Student: How does a nanobody grip a site that mixes acidic and basic side chains with exposed aromatic rings? A charge that suits one patch could repel the next. The target is ribosomal-protein-alanine N-acetyltransferase from Pseudomonadota.

Target: MRWPDDHVWFSKTRFDVESMLETERLILRQARRADIPELFEFLGDPVAMQHTHSDRTLRECQRRVMVHEWRRRRDGCAPWVVIRREDRRIIGWGGLYEDPFDPGWDFEVGYYFRPEVWGKGYASELVNAALSCADDQLKLPEVWAMAHPDNGGSRRVLEKAGFEFMRHLHDRNRLLFRRLRPFAVS

Starting nanobody: EVQLLESGGGEVQPGGSLRLSCAASGFTISDNSMSWYRQAPGKQREWVSVINMSGRASYAESVKGRFTISRDNAKNTLYLQMSSLRAEDTAVYYCARNGRRFIKDIERSWGQGTLVTVKP

The predicted pose of the binder on its target:
């Protein structure tokens, strides 16, 4: 059965070998179907997702996560599962992506973390890794981000990473940010 | 309330040109991804072109080099300049504000369409 506006309901069932990225405190990797229950613990939590969509069921969570994984093949990027190196727990999901359903939403950075790890600098580590990918692998001229006006933490993360505030999107109630690719050292 | 009002359709000879307009109200077009779609008789509606928030355009392969999407932010109006028109371009053309997210539940918003007929 096919959903009205989504022709990629069941993307690929094969997993290719995928390299992991590491930061000081994080392991970043592509999602696997086995990750969905753990991801759903926060992606389905209205408190953790208070400024955005919260998945209502495991199936909805699987659909969201796995369609992004399908798009990784086309785009060279998609949100990562964010694993804390210290205890190997999944603590977040995010990174560089395009909207998997509708055309014309630029490459963006977005992220979601378990509430108990907020304010510890993990989002900054993730965003910097995503921007390195955008600059070095994909060579994107610009990357976008949106933050809810009440999410001061996200605003600080984006500004520290070199995003410039562009404007308030009133009909969407979001602050829009843009980060231009730095010139390569030449 | 979101409204999209297309105009500029009509009859044209092969090789001719038309400019479609889409006047938007209830939202700001430059804050959105905006598309043109078309639906030929007996066929499914198909994507034609998109302009993103930064103003970068993309096109379906069948129209590349012949169609140009643009916008006038001061008039809150989207355009599709069509040239070198062919019989297969005959369709109802729809302006769209693209949806966002699986569950933001913002479905794509559509205009009522404007008919373009390319006559032999």
């Amino acid at each position: 059965m096919r959903w009205p506006d989504d022709h990629v309901w069941f993307s690929k069932t094969r997993f290719d070998v995928e390299s992991m990225l590491e930061t000081e405190r994080l392991i970043l990797r592509q999602a696997r179907r086995a990750d969905i229950p753990e991801l759903f613990e926060f992606l389905g939590d209205p408190v953790a997702m208070q400024h955005t969509h919260s998945d209502r069921t495991l199936r909805e969570c699987q659909r969201r996560v796995m369609v992004h994984e399908w798009r990784r093949r086309r785009d060279g990027c998609a949100p990562w599962v964010v694993i804390r190196r210290e205890d190997r727990r999944i603590i977040g999901w995010g990174g560089l992506y395009e909207d998997p359903f509708d055309p014309g939403w630029d490459f963006e950075v977005g992220y979601y973390f378990r509430p108990e790890v907020w304010g510890k600098g993990y989002a900054s580590e993730l965003v910097n890794a995503a921007l390195s990918c955008a600059d070095d692998q994909l060579k994107l001229p610009e990357v976008w981000a949106m933050a809810h006006p009440d999410n001061g933490g996200s605003r600080r993360v984006l500004e520290k990473a070199g995003f410039e505030f562009m404007r308030h999107l009133h009909d969407r109630n979001r602050l829009l940010f843009r980060r231009l690719r730095p010139f390569a050292v030449s | 309330e979101v409204q999209l009002l297309e105009s500029g359709g009509g009859e044209v000879q092969p090789g001719g040109s038309l400019r479609l307009s889409c006047a938007a109200s209830g939202f700001t077009i430059s804050d959105n991804s905006m598309s043109w779609y078309r639906q030929a008789p007996g066929k499914q509606r198909e994507w034609v072109s998109v302009i993103n928030m930064s103003g970068r355009a993309s096109y379906a392969e069948s129209v590349k080099g012949r169609f140009t999407i643009s916008r006038d932010n001061a008039k809150n109006t989207l355009y599709l300049q069509m040239s070198s028109l062919r019989a297969e371009d005959t369709a109802v053309y729809y302006c769209a504000r693209n949806g966002r997210r699986f569950i933001k539940d913002i479905e794509r918003s559509w205009g009522q369409g404007t008919l373009v007929t390319v006559k032999p």

Tutor: Each side chain has to suit its neighbours. All structures and binding outcomes here are computed, with no measurements behind them. Numbering runs sequentially along each chain, not by an antibody scheme. Each step mutates the baseline, the best binder so far.

Student: Does Arg100→Glu + Phe102→His in CDR3 make a weaker binder?

Tutor: Yes, far weaker by prediction. Binder Arg100 pairs with target Glu108, while binder Phe102 rests against target Glu60, Arg64 and Phe101. The variant has no reliable pose. Charge repulsion and poorer ring packing could both contribute.

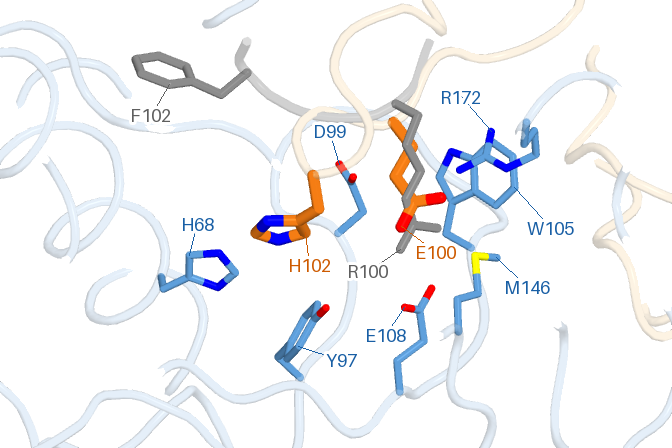
Arg100→Glu + Phe102→His on the earlier pose near target Trp105 and Glu108, with old side chains gray, new ones orange and target residues blue. Each close-up shows one of several predicted models, with close polar atoms joined by dashes; the discussion ignores those that don't recur across predictions.

Student: Does Met53→Leu + Phe102→Trp sacrifice binding strength?

Tutor: No, predicted strength improves, and both mutations stay. In CDR2, leucine keeps methionine's contact with target Trp105 and adds Leu176. Tryptophan lies against target His53, Arg64 and Phe101, with a backbone hydrogen bond to Thr52. Either may improve the hydrophobic fit.

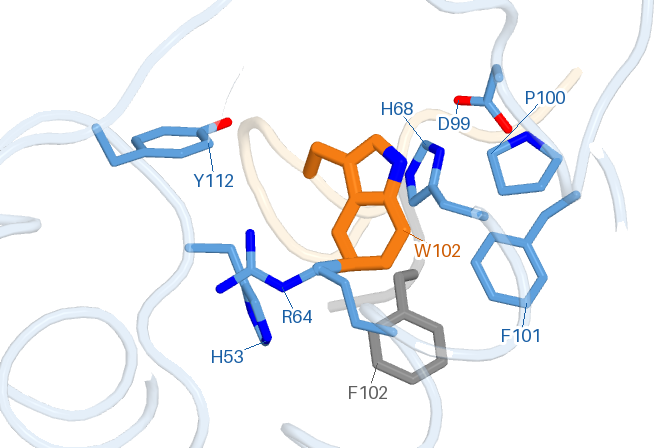
Phe102→Trp on the new pose, near target His53, Arg64 and Phe101.

Student: Is Asp31→Gly in CDR1 stronger or weaker than the baseline?

Tutor: Stronger in the model, so it is kept. Aspartate forms a salt bridge with target Arg167 but also sits near target Asp171. Glycine only grazes the surface. Relieving that repulsion may outweigh losing the bridge.

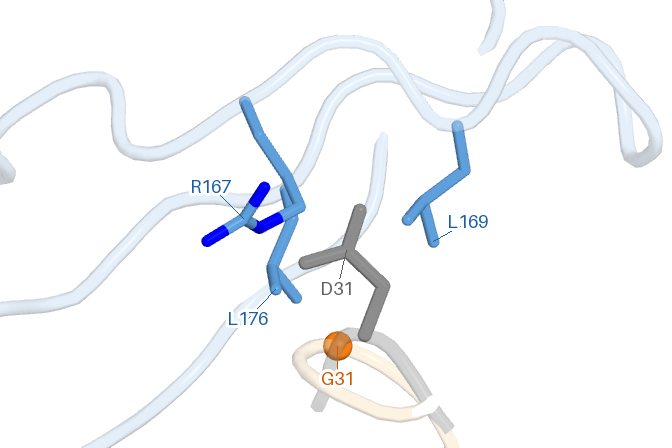
Asp31→Gly on the new pose, near target Arg167, Leu169 and Leu176.

Student: What is the binding consequence of Ser33→Leu + Trp102→Val?

Tutor: Greatly reduced predicted binding, with no dependable pose. In CDR1, Ser33 hydrogen-bonds to the backbone of target Pro103, which a leucine side chain cannot do. Valine removes the broad ring at binder position 102. Either loss could be responsible.

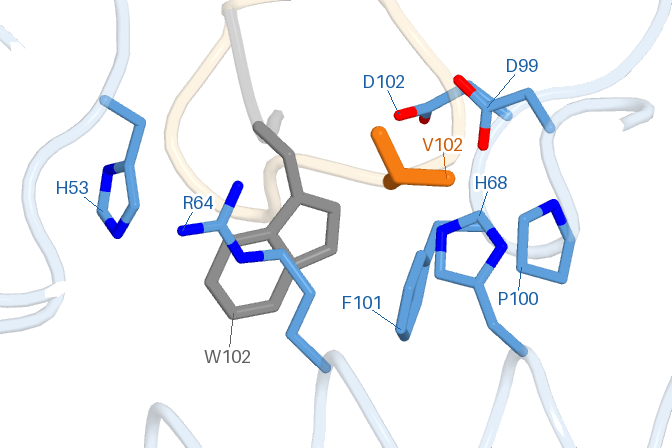
Trp102→Val on the earlier pose, near target His53, Arg64 and Phe101.

Student: How would binding shift with Trp102→Tyr + Lys104→Asp?

Tutor: It is predicted to strengthen, and both join the baseline. Tyrosine keeps the ring contacts and makes a backbone hydrogen bond with target Arg64. Lysine lay by target Thr52 and Arg174, whereas aspartate forms a salt bridge with target Arg172. An acid plausibly suits this basic patch, though the step cannot apportion credit.

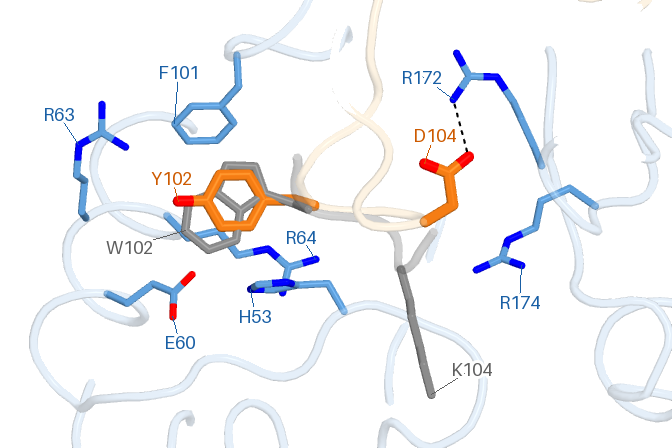
Trp102→Tyr + Lys104→Asp near target Arg64, Phe101, Arg172 and Arg174.

Student: Which binds more strongly, Thr28→Ser + Arg97→Lys or the baseline?

Tutor: The baseline, by a wide computed margin. Binder Thr28 hardly reaches the target, while binder Arg97 pairs with target Asp171, close to Arg172. The variant cannot be placed confidently. Lysine may lack arginine's reach and bonding geometry, but serine could also matter.

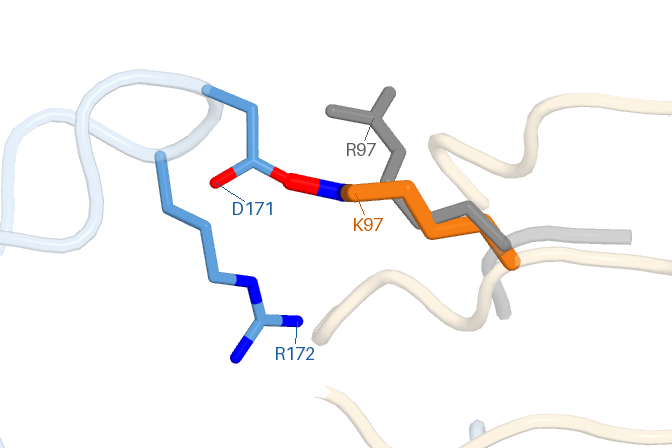
Arg97→Lys near target Asp171 and Arg172.

Student: Does Leu53→Thr weaken the binder?

Tutor: Yes, predicted binding falls sharply, and no clear pose emerges. Leucine nestles against target Trp105 and Trp144. The shorter, more polar threonine probably covers those rings poorly.

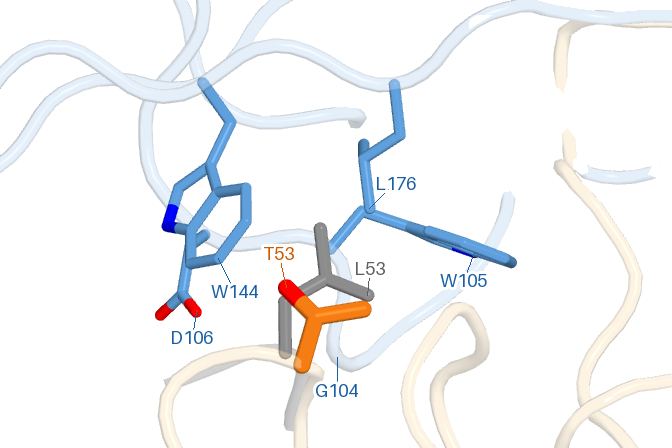
Leu53→Thr on the earlier pose, near target Trp105, Trp144 and Leu176.

Student: Does Arg101→Lys in CDR3 cost any strength?

Tutor: No, modelled strength is preserved, and the baseline keeps arginine. A backbone hydrogen bond to target Asp102 gives way to a salt bridge with target Glu60, perhaps offset by the target's nearby Arg56.

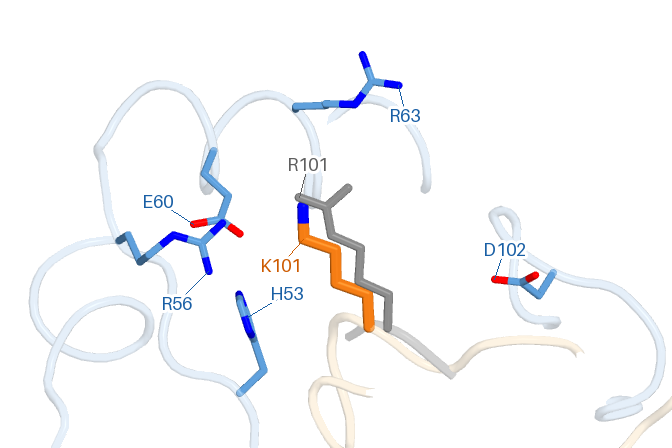
Arg101→Lys near target Arg56, Glu60 and Asp102.

Student: Is the Asn32→Tyr variant stronger or weaker?

Tutor: Much weaker by prediction, without a trustworthy pose. This CDR1 asparagine touches target Trp105 and hydrogen-bonds to target Arg172. A bulky ring may not fit between them.

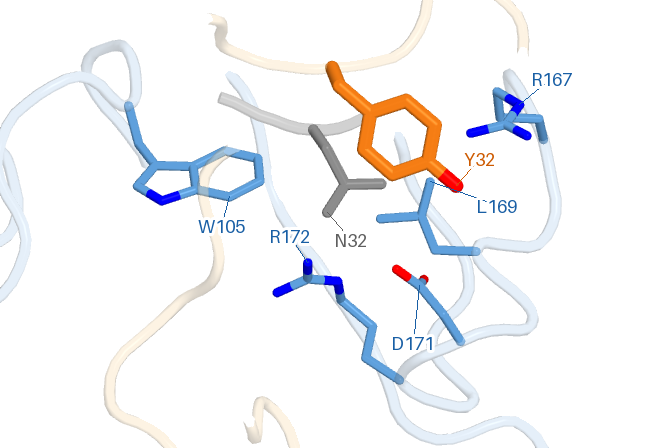
Asn32→Tyr near target Trp105, Asp171 and Arg172.

Student: What does Arg101→Tyr do to binding?

Tutor: Predicted binding is essentially unaltered, so arginine stays. Tyrosine trades the backbone bond to target Asp102 for packing against target His53 and a hydrogen bond to Glu60. The position seems to accept different long side chains with polar tips.

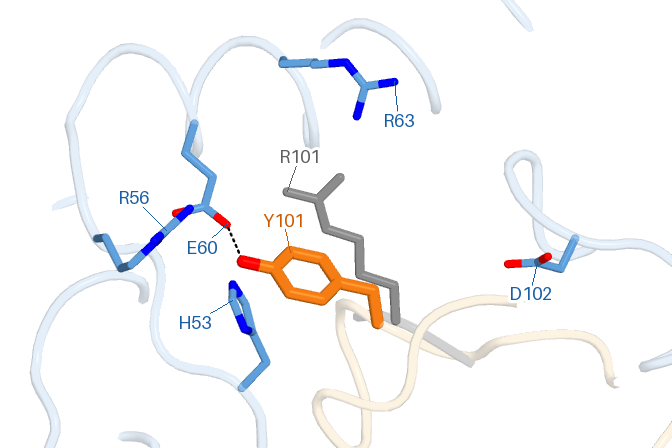
Arg101→Tyr near target His53, Glu60 and Asp102.

Student: How would binding respond to Ile103→Arg?

Tutor: It is expected to weaken greatly. In CDR3, isoleucine makes backbone hydrogen bonds with target Thr52, His53 and Arg174. Arginine instead reaches target Glu142 and Trp144, near the positive Arg178, and the pose shifts. Its new salt bridge apparently cannot replace the backbone anchoring.

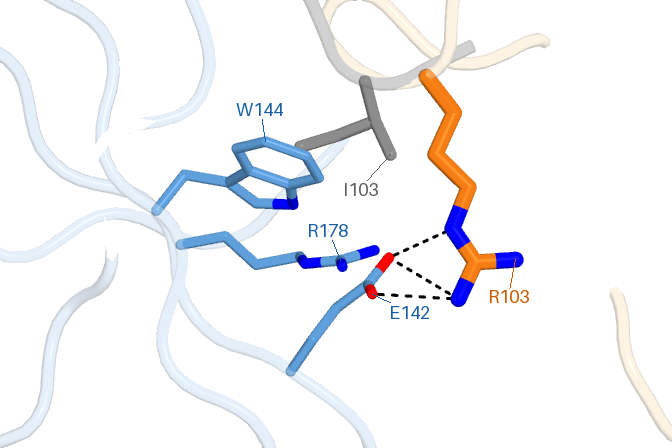
Ile103→Arg on the new pose, near target Glu142, Trp144 and Arg178.

Student: How does Gly31→Trp rank against the baseline?

Tutor: They look equivalent in the model, and glycine remains. Tryptophan spreads over target Trp144, Met166, Arg167, Leu169 and Leu176, where glycine makes little contact. The contacts don't explain why this brings no gain.

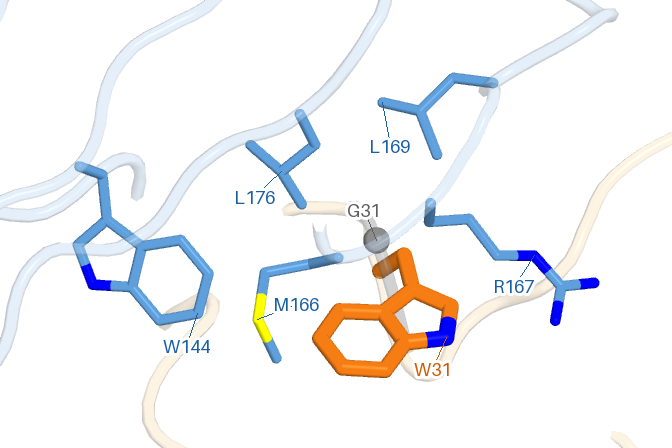
Gly31→Trp near target Trp144, Met166, Arg167, Leu169 and Leu176.

Student: Does Asp104→Gln make a weaker binder?

Tutor: Yes, far weaker as modelled. The salt bridge to target Arg172 disappears, glutamine only brushes target Thr52 and Arg174, and the pose shifts. This single mutation suggests that the negative charge helps hold CDR3 in place.

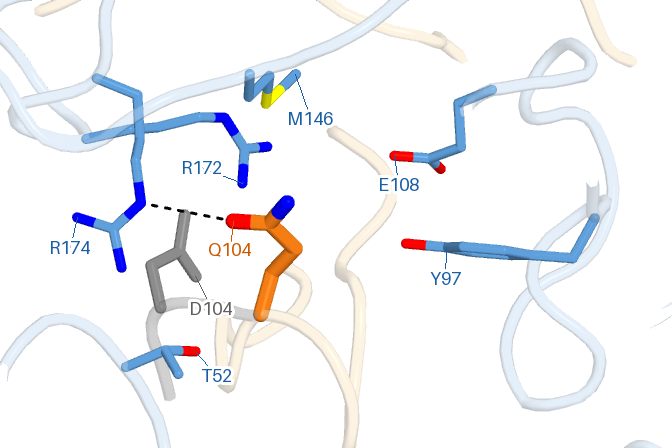
Asp104→Gln near target Thr52, Arg172 and Arg174.

Student: Does Ser54→Arg in CDR2 sacrifice strength?

Tutor: No, predicted strength improves, giving a new baseline. Serine hydrogen-bonds to target Asp106, while arginine lies against target Trp144 and pairs with Glu142. Arginine at binder position 103 found the same partners, but position 54 seems to reach them without dislodging CDR3.

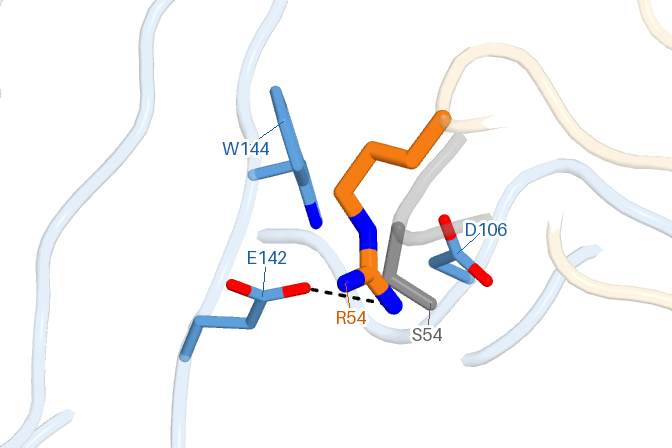
Ser54→Arg near target Asp106, Glu142 and Trp144.

Student: Is Phe27→Lys stronger or weaker than that baseline?

Tutor: Far weaker by prediction, with no settled pose. This CDR1 phenylalanine leans on target Asp171, so lysine might seem a natural substitute. The ring may instead support the loop's shape, though the contacts don't establish that.

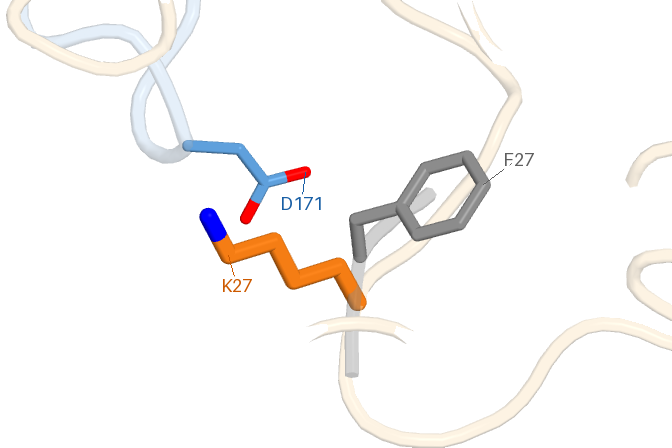
Phe27→Lys on the earlier pose, near target Asp171.

Student: How would you summarise Arg101→Ser + Tyr102→Gln?

Tutor: Greatly reduced computed binding. In the current baseline, binder Arg101 pairs with target Glu60, and serine loses that bridge. Glutamine keeps contact with target Phe101 but gives up His53, Glu60 and Arg64. Both mutations probably loosen the hold on the target's helix.

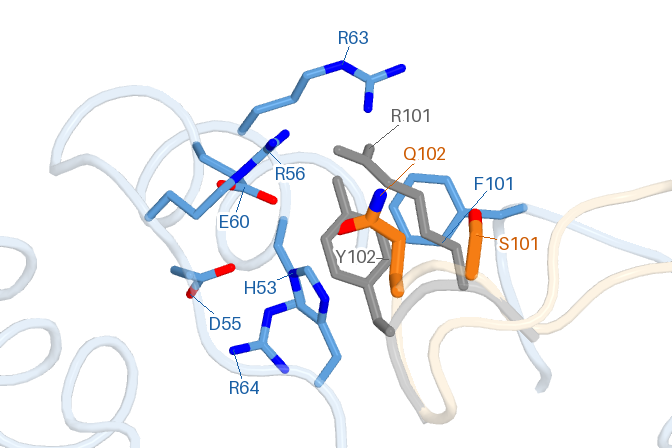
Arg101→Ser + Tyr102→Gln near target His53, Glu60, Arg64 and Phe101.

Student: Which ranks higher, Asn98→Ser + Tyr102→Gln or the baseline?

Tutor: The baseline is predicted to bind far more strongly. Binder Asn98 hydrogen-bonds to the backbone of target Pro103, whereas serine finds no lasting contact. Glutamine, in a different pose, merely skims target Arg167. Losing the ring is again a plausible cause, but no step isolates it.

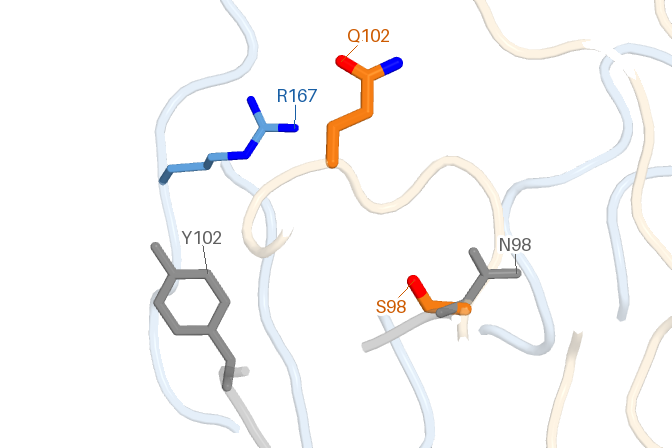
Asn98→Ser + Tyr102→Gln on the new pose, near target Arg167.

Student: Which design is best overall?

Tutor: The one carrying Asp31→Gly + Met53→Leu + Ser54→Arg + Phe102→Tyr + Lys104→Asp. Its predicted binding is far better than the start's, and its interface is confidently modelled.

Final nanobody: EVQLLESGGGEVQPGGSLRLSCAASGFTISGNSMSWYRQAPGKQREWVSVINLRGRASYAESVKGRFTISRDNAKNTLYLQMSSLRAEDTAVYYCARNGRRYIDDIERSWGQGTLVTVKP

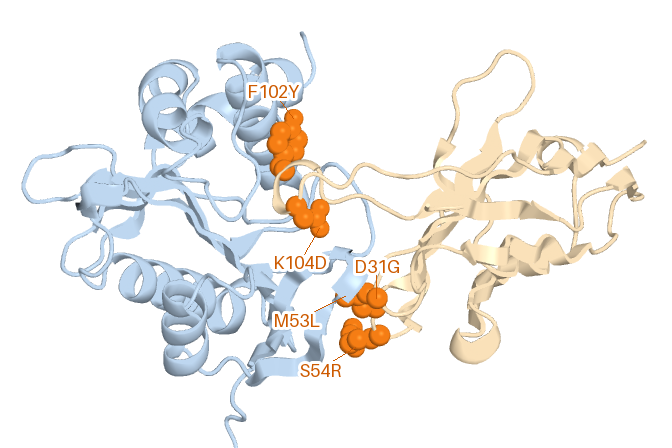
The final complex, with the target pale blue, the binder pale orange and side chains that differ from the start as orange spheres.

Student: So what does this target want from a binder?

Tutor: In the binder's CDR3, the predictions favor an aromatic ring at 102 against target His53, Arg64 and Phe101, isoleucine at 103 with its backbone bonds intact, and an acid at 104 facing target Arg172. They also favor keeping binder Arg97, Asn98 and Arg100, the last paired with target Asp99 and Glu108, although that evidence, like the ring's, comes from paired mutations.

In CDR2, they favor a hydrophobic side chain such as leucine at 53 on target Trp105, and arginine at 54 reaching target Glu142 and Trp144. In CDR1, they favor Phe27, small polar residues at 32 and probably 33, and a neutral residue at 31. Binder positions 31 and 101 allow some variety.

They argue against bulk at binder position 32, a short polar side chain at 53, and positive charge at 27 or 103. An added salt bridge seems worthwhile only when the surrounding pose survives.